The surface we are covering on RusA, an endonuclease that resolves DNA crossover junctions, centers on a helical face rich in aromatic and basic side chains. Beside it, loops and strands add leucines, a methionine, a proline and an acidic glutamate.

Here is the target: MKFEFSLPRNTKLKALNMVINSNDRYHQTDKAKVTKRIRAFAYWHTLTSKDKTRGAFSPSNPCEVTVTVYSPTKSKLDPPNLYPTVKAIIDGMTDTGIWTDDNHKVIKKLSFVYGGLSGEKGCYKLTFDIEESKNGNFRK

And here is our starting design, a helical minibinder of 91 residues: GEKEFAESILDIIRGGAKHGEVDSGFNVLSKMTNSYGVKHIEKVEKMLDDAEEEVLGDDSFTEKDIKHLYKLLKKIRKYLERRKEKLRAEQ

Predicted starting complex, target first:
């Protein structure tokens, strides 16, 4: 399964922002609003995706998630700093029932990879590659 | 879910209108909806209608803000209509 999210970043106007960086300093109520927006976007984006399979992953059929981060500029090239955004997206995906839960029994591994520039000014692009974990995995 | 998405649409419409950020508001809305099929696009169009009604009923929005509102609504409604036309032609 593969999902792609295009996320405009706006540090001046929170109402037009779709990205939370762990280094960002937000008033708590503003962060909550942006988080809810990202979660709601991820919910609908996942539901409308052709690659969605409901109930595909569970503790008996776990997965691994690779998040590839494409940045609008080369500054701040630390992909894990986007974890607050990624968490909101995963919560939105969970709301669709794509997996039974987003805990360690279902999502065995969450990896961050830098993919380069997004190709669009002011926008991040995040790709989520979700693969079955028990397919000869565990480096056995 | 749908309620939280509708609240997000309203917030973006308010923010775009209040700050005169028509192009930025359109960019966010178009990216939020760019993967939708016709049925979900129609739901978004209803959410835009509801957001319009909310802004028009809110005394804190000036005549200038309402002008920005309609510029933004025109752009996103045109985008969504073109998307529906393309999707129907592919079906």
């Amino acid at each position: 399964m593969k999902f792609e999210f295009s996320l405009p970043r706006n540090t001046k106007l929170k109402a037009l922002n779709m990205v939370i960086n762990s280094n960002d300093r937000y008033h708590q109520t503003d962060k909550a609003k942006v988080t809810k927006r990202i979660r709601a976007f991820a919910y609908w984006h996942t539901l409308t995706s052709k690659d969605k399979t409901r109930g595909a992953f569970s503790p008996s059929n776990p997965c691994e998630v690779t998040v590839t981060v494409y940045s609008p500029t080369k500054s701040k090239l630390d992909p894990p700093n986007l974890y607050p955004t990624v968490k909101a997206i995963i919560d939105g995906m969970t709301d669709t029932g794509i997996w039974t839960d987003d805990n360690h029994k279902v999502i065995k591994k969450l990896s961050f990879v830098y993919g380069g520039l997004s190709g669009e000014k002011g926008c991040y692009k995040l790709t989520f590659d979700i693969e079955e974990s028990k397919n000869g995995n565990f480096r056995k | 879910g749908e309620k939280e998405f509708a609240e997000s649409i309203l917030d973006i419409i308010r923010g775009g209108a209040k700050h005169g950020e028509v192009d930025s508001g359109f960019n966010v809305l178009s990216k939020m909806t760019n993967s939708y099929g016709v049925k979900h696009i129609e739901k978004v169009e209803k959410m835009l209608d509801d957001a319009e009604e909310e802004v028009l009923g809110d005394d804190s929005f000036t005549e200038k803000d309402i002008k920005h509102l309609y510029k933004l609504l025109k752009k996103i409604r045109k985008y969504l209509e073109r998307r529906k036309e393309k999707l129907r032609a592919e079906q």

The binder's first helix lays F5 against the target's A40, F41 and W44. Its second helix brings V28 to the target's P8, L16 and M18, and the following loop and third helix reach the target's W44 and T48. Each candidate makes a mutation in the best design so far, which we call the baseline. Every structure and outcome here comes from computation, and none has been measured at the bench.

## Candidate 1: Y36F

We begin with Y36F, in the loop after the binder's second helix, and the modelled interaction gets much stronger. Phenylalanine rests on the target's W44 and T48 just as tyrosine does, while binder M32 gains a contact with target R37. The chemical difference is a hydroxyl, so a plausible reading is that this patch suits a ring with no polar group to strip of water. F36 goes into the baseline.

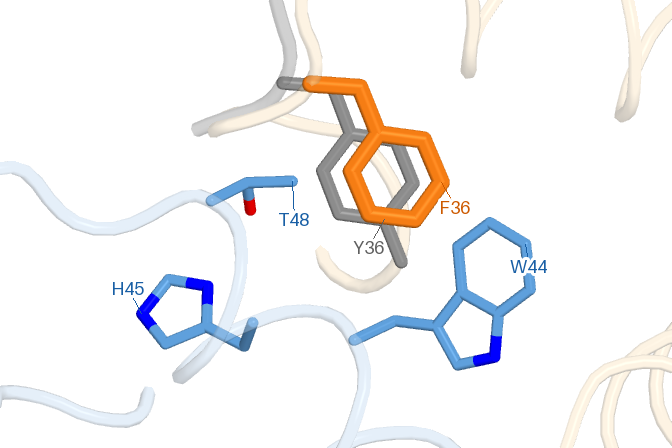
Y36F beside target W44, H45 and T48, with the old side chain gray, the new one orange and target residues blue. Dashes in these pictures mark polar contacts in a single prediction; some don't hold up in repeat predictions, and the text doesn't count them.

## Candidate 2: K31N

K31N, on the second helix, is expected to reduce affinity. The lysine lies along the target's S6, P8 and C123 and forms a salt bridge with E120. The shorter asparagine keeps P8 and hydrogen-bonds to S6, but reaches neither C123 nor E120, and binder I12 also loses target R37. The new bond apparently cannot make up the difference, so we keep lysine.

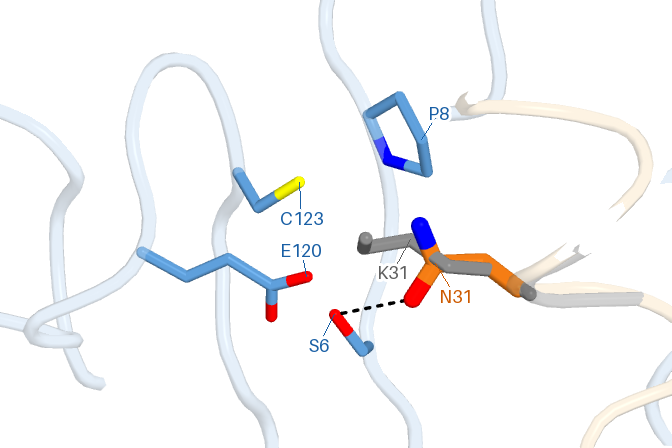
K31N with the target's S6, P8, E120 and C123.

## Candidate 3: H19N

With H19N, on the first helix, the modelled interaction is essentially unchanged. Histidine and asparagine both lean on the target's L13, which suggests that this contact does not need a ring. The baseline stays as it is.

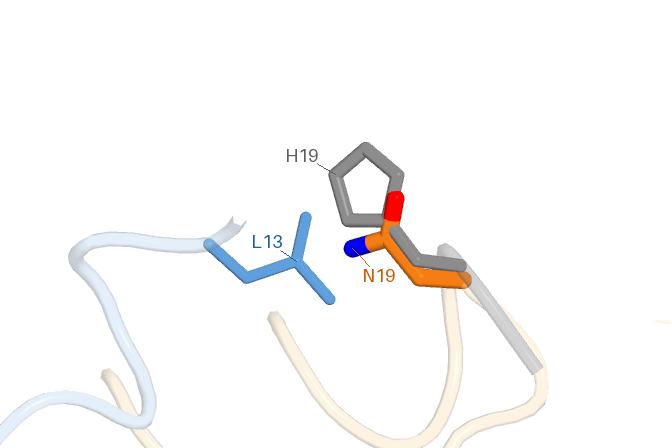
H19N next to the target's L13.

## Candidate 4: K31R

Next comes K31R, and the modelled interaction gets weaker. Arginine preserves the positive charge, the salt bridge to target E120 and the packing on S6, P8 and C123, and even adds a hydrogen bond to S6. These local contacts do not explain the result, although elsewhere binder M32 parts from target R37. Lysine stays.

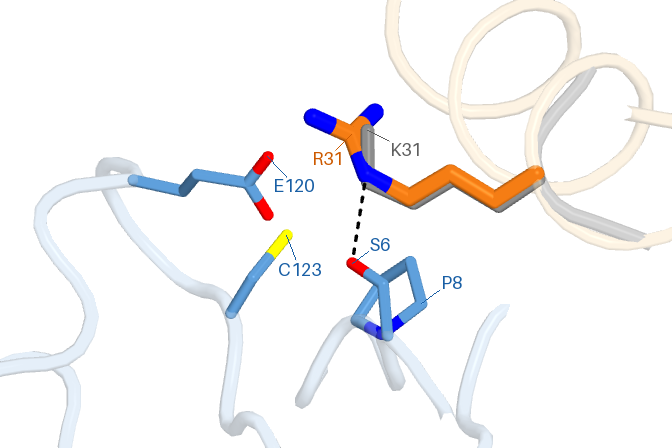
K31R among target residues S6, P8, E120 and C123.

## Candidate 5: I12V

Making I12V in the first helix weakens the modelled interaction. Isoleucine sits against the target's L16 and R37, whereas valine, a carbon smaller, only grazes them and A15. Binder K31, M32 and K43 also lose touch with target C123, M18 and W44, respectively. The smaller side chain may loosen the fit well beyond its own site, and we retain I12.

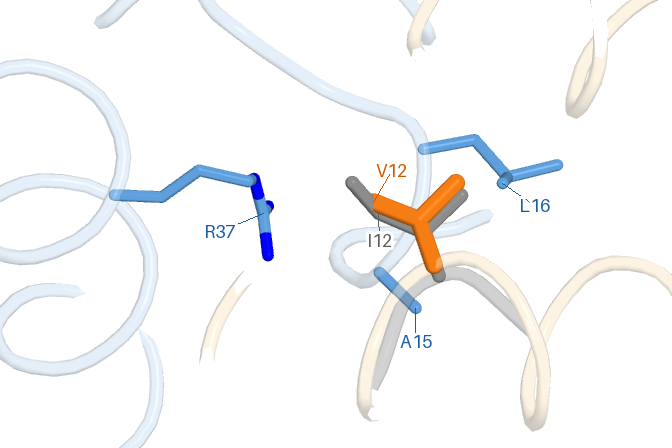
I12V facing the target's A15, L16 and R37.

## Candidate 6: S35H

S35H, in the loop after the second helix, is predicted to reduce affinity. Serine hydrogen-bonds to the target's H45 and T48. Histidine bonds to and presses against H45 but gives up T48, while binder M32 loses target R37 and binder K43 loses target W44. A small hydroxyl side chain probably fits this polar spot better than a ring, and serine remains.

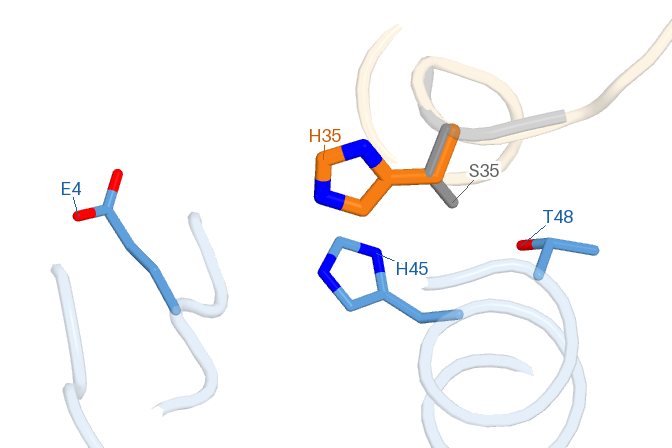
S35H with target E4, H45 and T48.

## Candidate 7: K31S

When we try K31S, the modelled interaction becomes much weaker. Of lysine's partners on the target, serine holds only P8, leaving S6, C123 and the E120 salt bridge behind. It seems too short to cover this patch, and we set it aside.

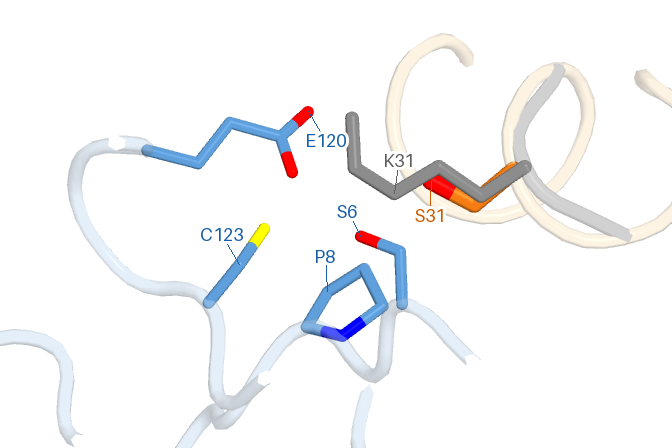
K31S alongside the target's S6, P8, E120 and C123.

## Candidate 8: H40V

On the third helix, H40V is expected to reduce affinity sharply. Histidine spans the target's W44 and T48, but valine touches only W44. The cost may lie in losing T48, or in replacing a polar side chain with a short, branched one that is less comfortable in a helix. The baseline keeps histidine.

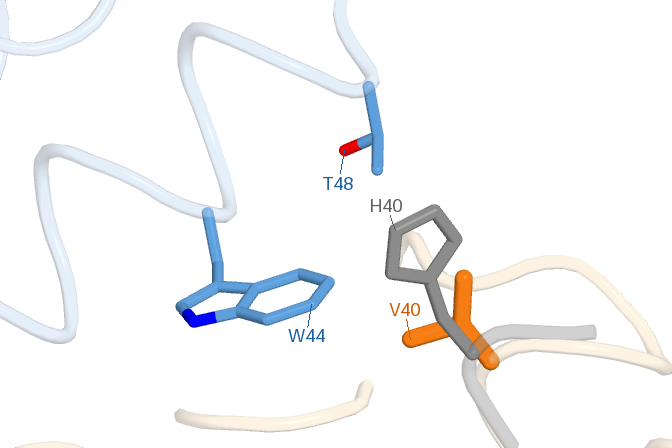
H40V beside the target's W44 and T48.

## Candidate 9: M32K

M32K, on the second helix, leaves the modelled interaction far weaker. Methionine nestles among the target's M18, R37 and F41. With lysine, the binder cannot be placed reliably, so we have no new contacts to read. A likely problem is putting a positive charge into a largely hydrophobic site next to an arginine. We stay with methionine.

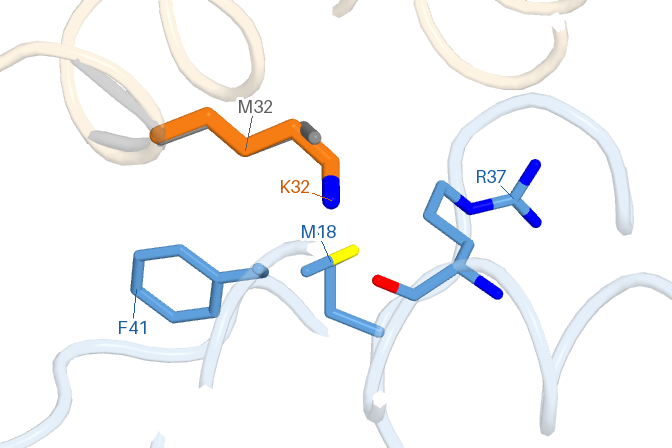
M32K laid onto the baseline's pose, with target M18, R37 and F41.

## Candidate 10: K31Y

For K31Y, the prediction is a large reduction in affinity. Tyrosine still covers the target's S6, P8 and C123, and it meets E120 through packing and a hydrogen bond in place of the salt bridge. Binder I12 loses target R37. With so much contact retained, the size of the drop is hard to explain, though a rigid ring may fit poorly here. Tyrosine is not carried forward.

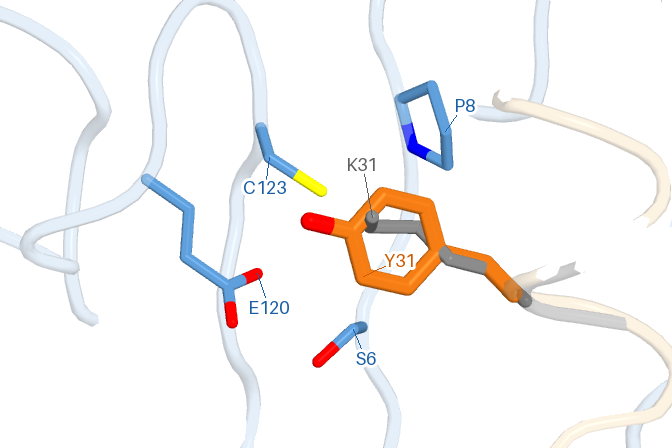
K31Y and the target's S6, P8, E120 and C123.

## Candidate 11: G1M

At the binder's N terminus, G1M is expected to enhance affinity. Glycine offers a backbone hydrogen bond to the target's W44; methionine instead lays a side chain across R39, A40 and Y43. Binder E2 loses target W44, and binder I12 and M32 both lose target R37. Covering more of the target's helix with a flexible, nonpolar chain apparently outweighs those losses. M1 joins F36 in the baseline.

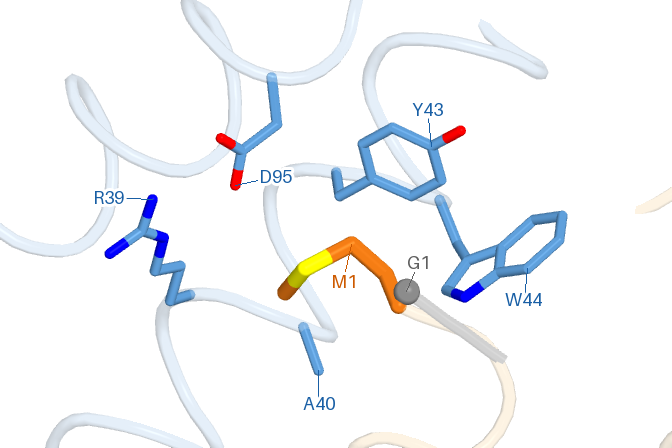
G1M with target R39, A40, Y43, W44 and D95.

## Candidate 12: S8Y

Putting S8Y into the first helix makes the modelled interaction much weaker. Serine simply rests on the target's R37. Tyrosine lies against K36, R37 and A40 and hydrogen-bonds to the backbone of K36 and R37. Yet binder F5, V28 and K31 lose target A40, M18 and C123, respectively, as though the large ring wins its own contacts by displacing others. We keep serine.

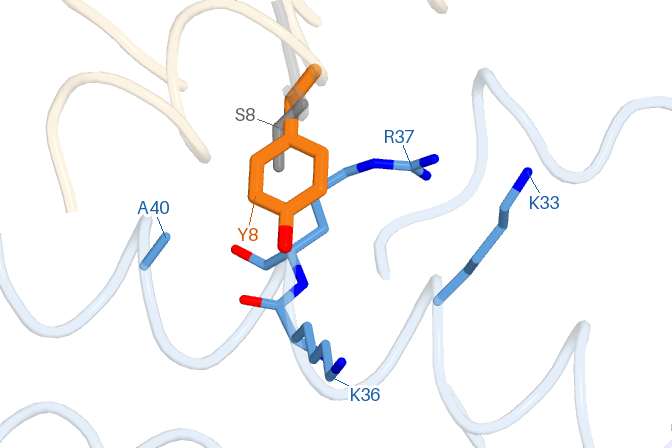
S8Y near the target's K33, K36, R37 and A40.

## Candidate 13: H40E

H40E leaves predicted affinity about where it is. Glutamate keeps histidine's contact with target T48 and lets go of W44, the reverse of valine. This hints that reaching T48, or being polar, matters more here than touching W44, although the two mutations are made on different baselines. Histidine stays.

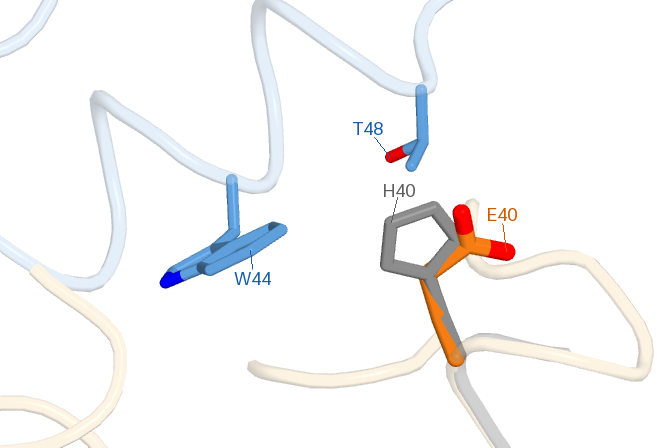
H40E with target residues W44 and T48.

## Candidate 14: G16A

After G16A, in the first helix, the modelled interaction holds steady. Both residues merely brush the target's L16. Binder E2 and I12 regain target W44 and R37, respectively, while binder S35 loses a backbone hydrogen bond to target T48. These shifts may offset one another, and we do not adopt alanine.

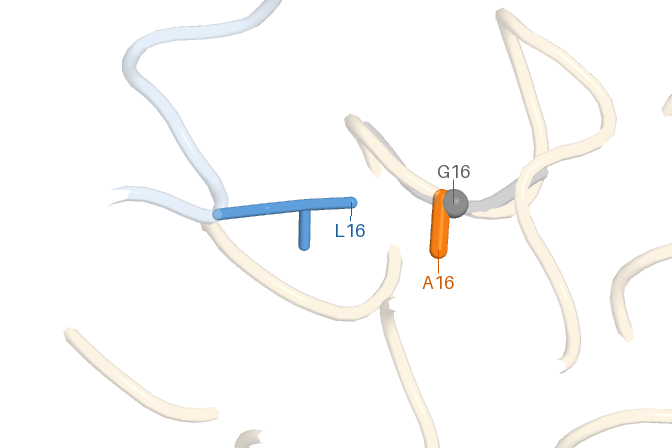
G16A beside the target's L16.

## Candidate 15: K31F

With K31F, we get a weaker modelled interaction. Phenylalanine touches the target's S6, P8, E120 and C123, as lysine does, but cannot form the salt bridge. Setting a nonpolar ring against the charged E120 may be the drawback. The baseline retains lysine.

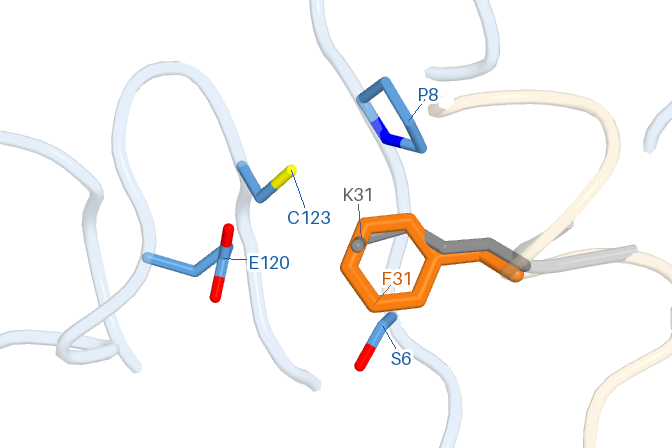
K31F amid target S6, P8, E120 and C123.

## Candidate 16: K31I

K31I makes no appreciable difference to expected affinity. Isoleucine keeps the target's S6 and P8, gives up C123 and the E120 salt bridge, and picks up F41. So the salt bridge appears dispensable, perhaps because hydrophobic packing on F41 compensates. Without a gain, lysine remains.

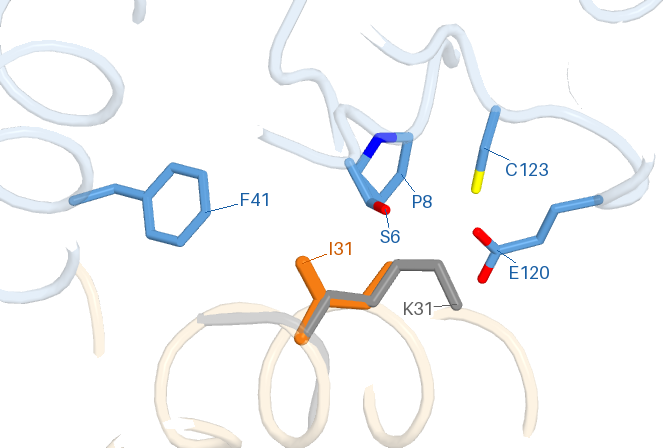
K31I with the target's S6, P8, F41, E120 and C123.

## What this surface asks for

Our best design is candidate 11, carrying Y36F and G1M. Its interface is predicted with confidence, and its modelled interaction is much stronger than that of the starting design.

Here is its sequence: MEKEFAESILDIIRGGAKHGEVDSGFNVLSKMTNSFGVKHIEKVEKMLDDAEEEVLGDDSFTEKDIKHLYKLLKKIRKYLERRKEKLRAEQ

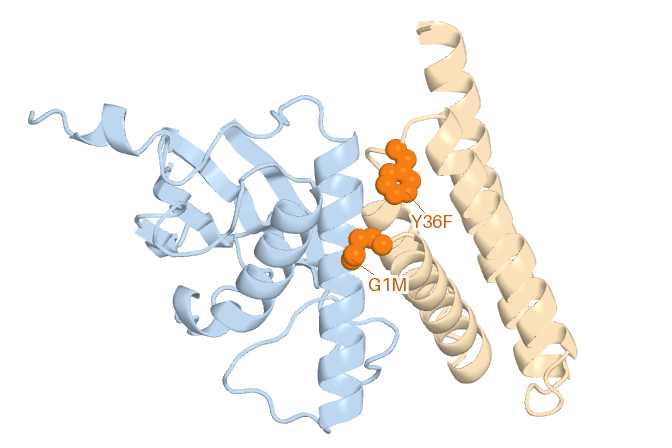
The final complex, with the target pale blue, the binder pale orange and the side chains from G1M and Y36F as orange spheres.

The predictions favor nonpolar coverage of the target's helical face: phenylalanine over tyrosine at binder position 36, against target W44 and T48, and methionine at position 1, across target R39, A40 and Y43. They also favor keeping the binder's hydrophobic I12 and M32, and avoiding a smaller side chain at the former or a positive charge at the latter. Binder F5 and V28 pack into the same interface, though no candidate tests them.

At binder positions 8 and 35, the predictions prefer a small serine to the rings tried. Position 40 takes histidine or glutamate, both of which reach target T48, and fares poorly with valine. Position 31 takes lysine, paired with target E120, or isoleucine, resting on target F41; short polar residues, aromatic rings and even arginine do worse. Positions 16 and 19 tolerate the modest changes tried. Finally, avoid judging a side chain by its own contacts alone, since on this surface it can gain partners while the modelled interaction as a whole gets weaker.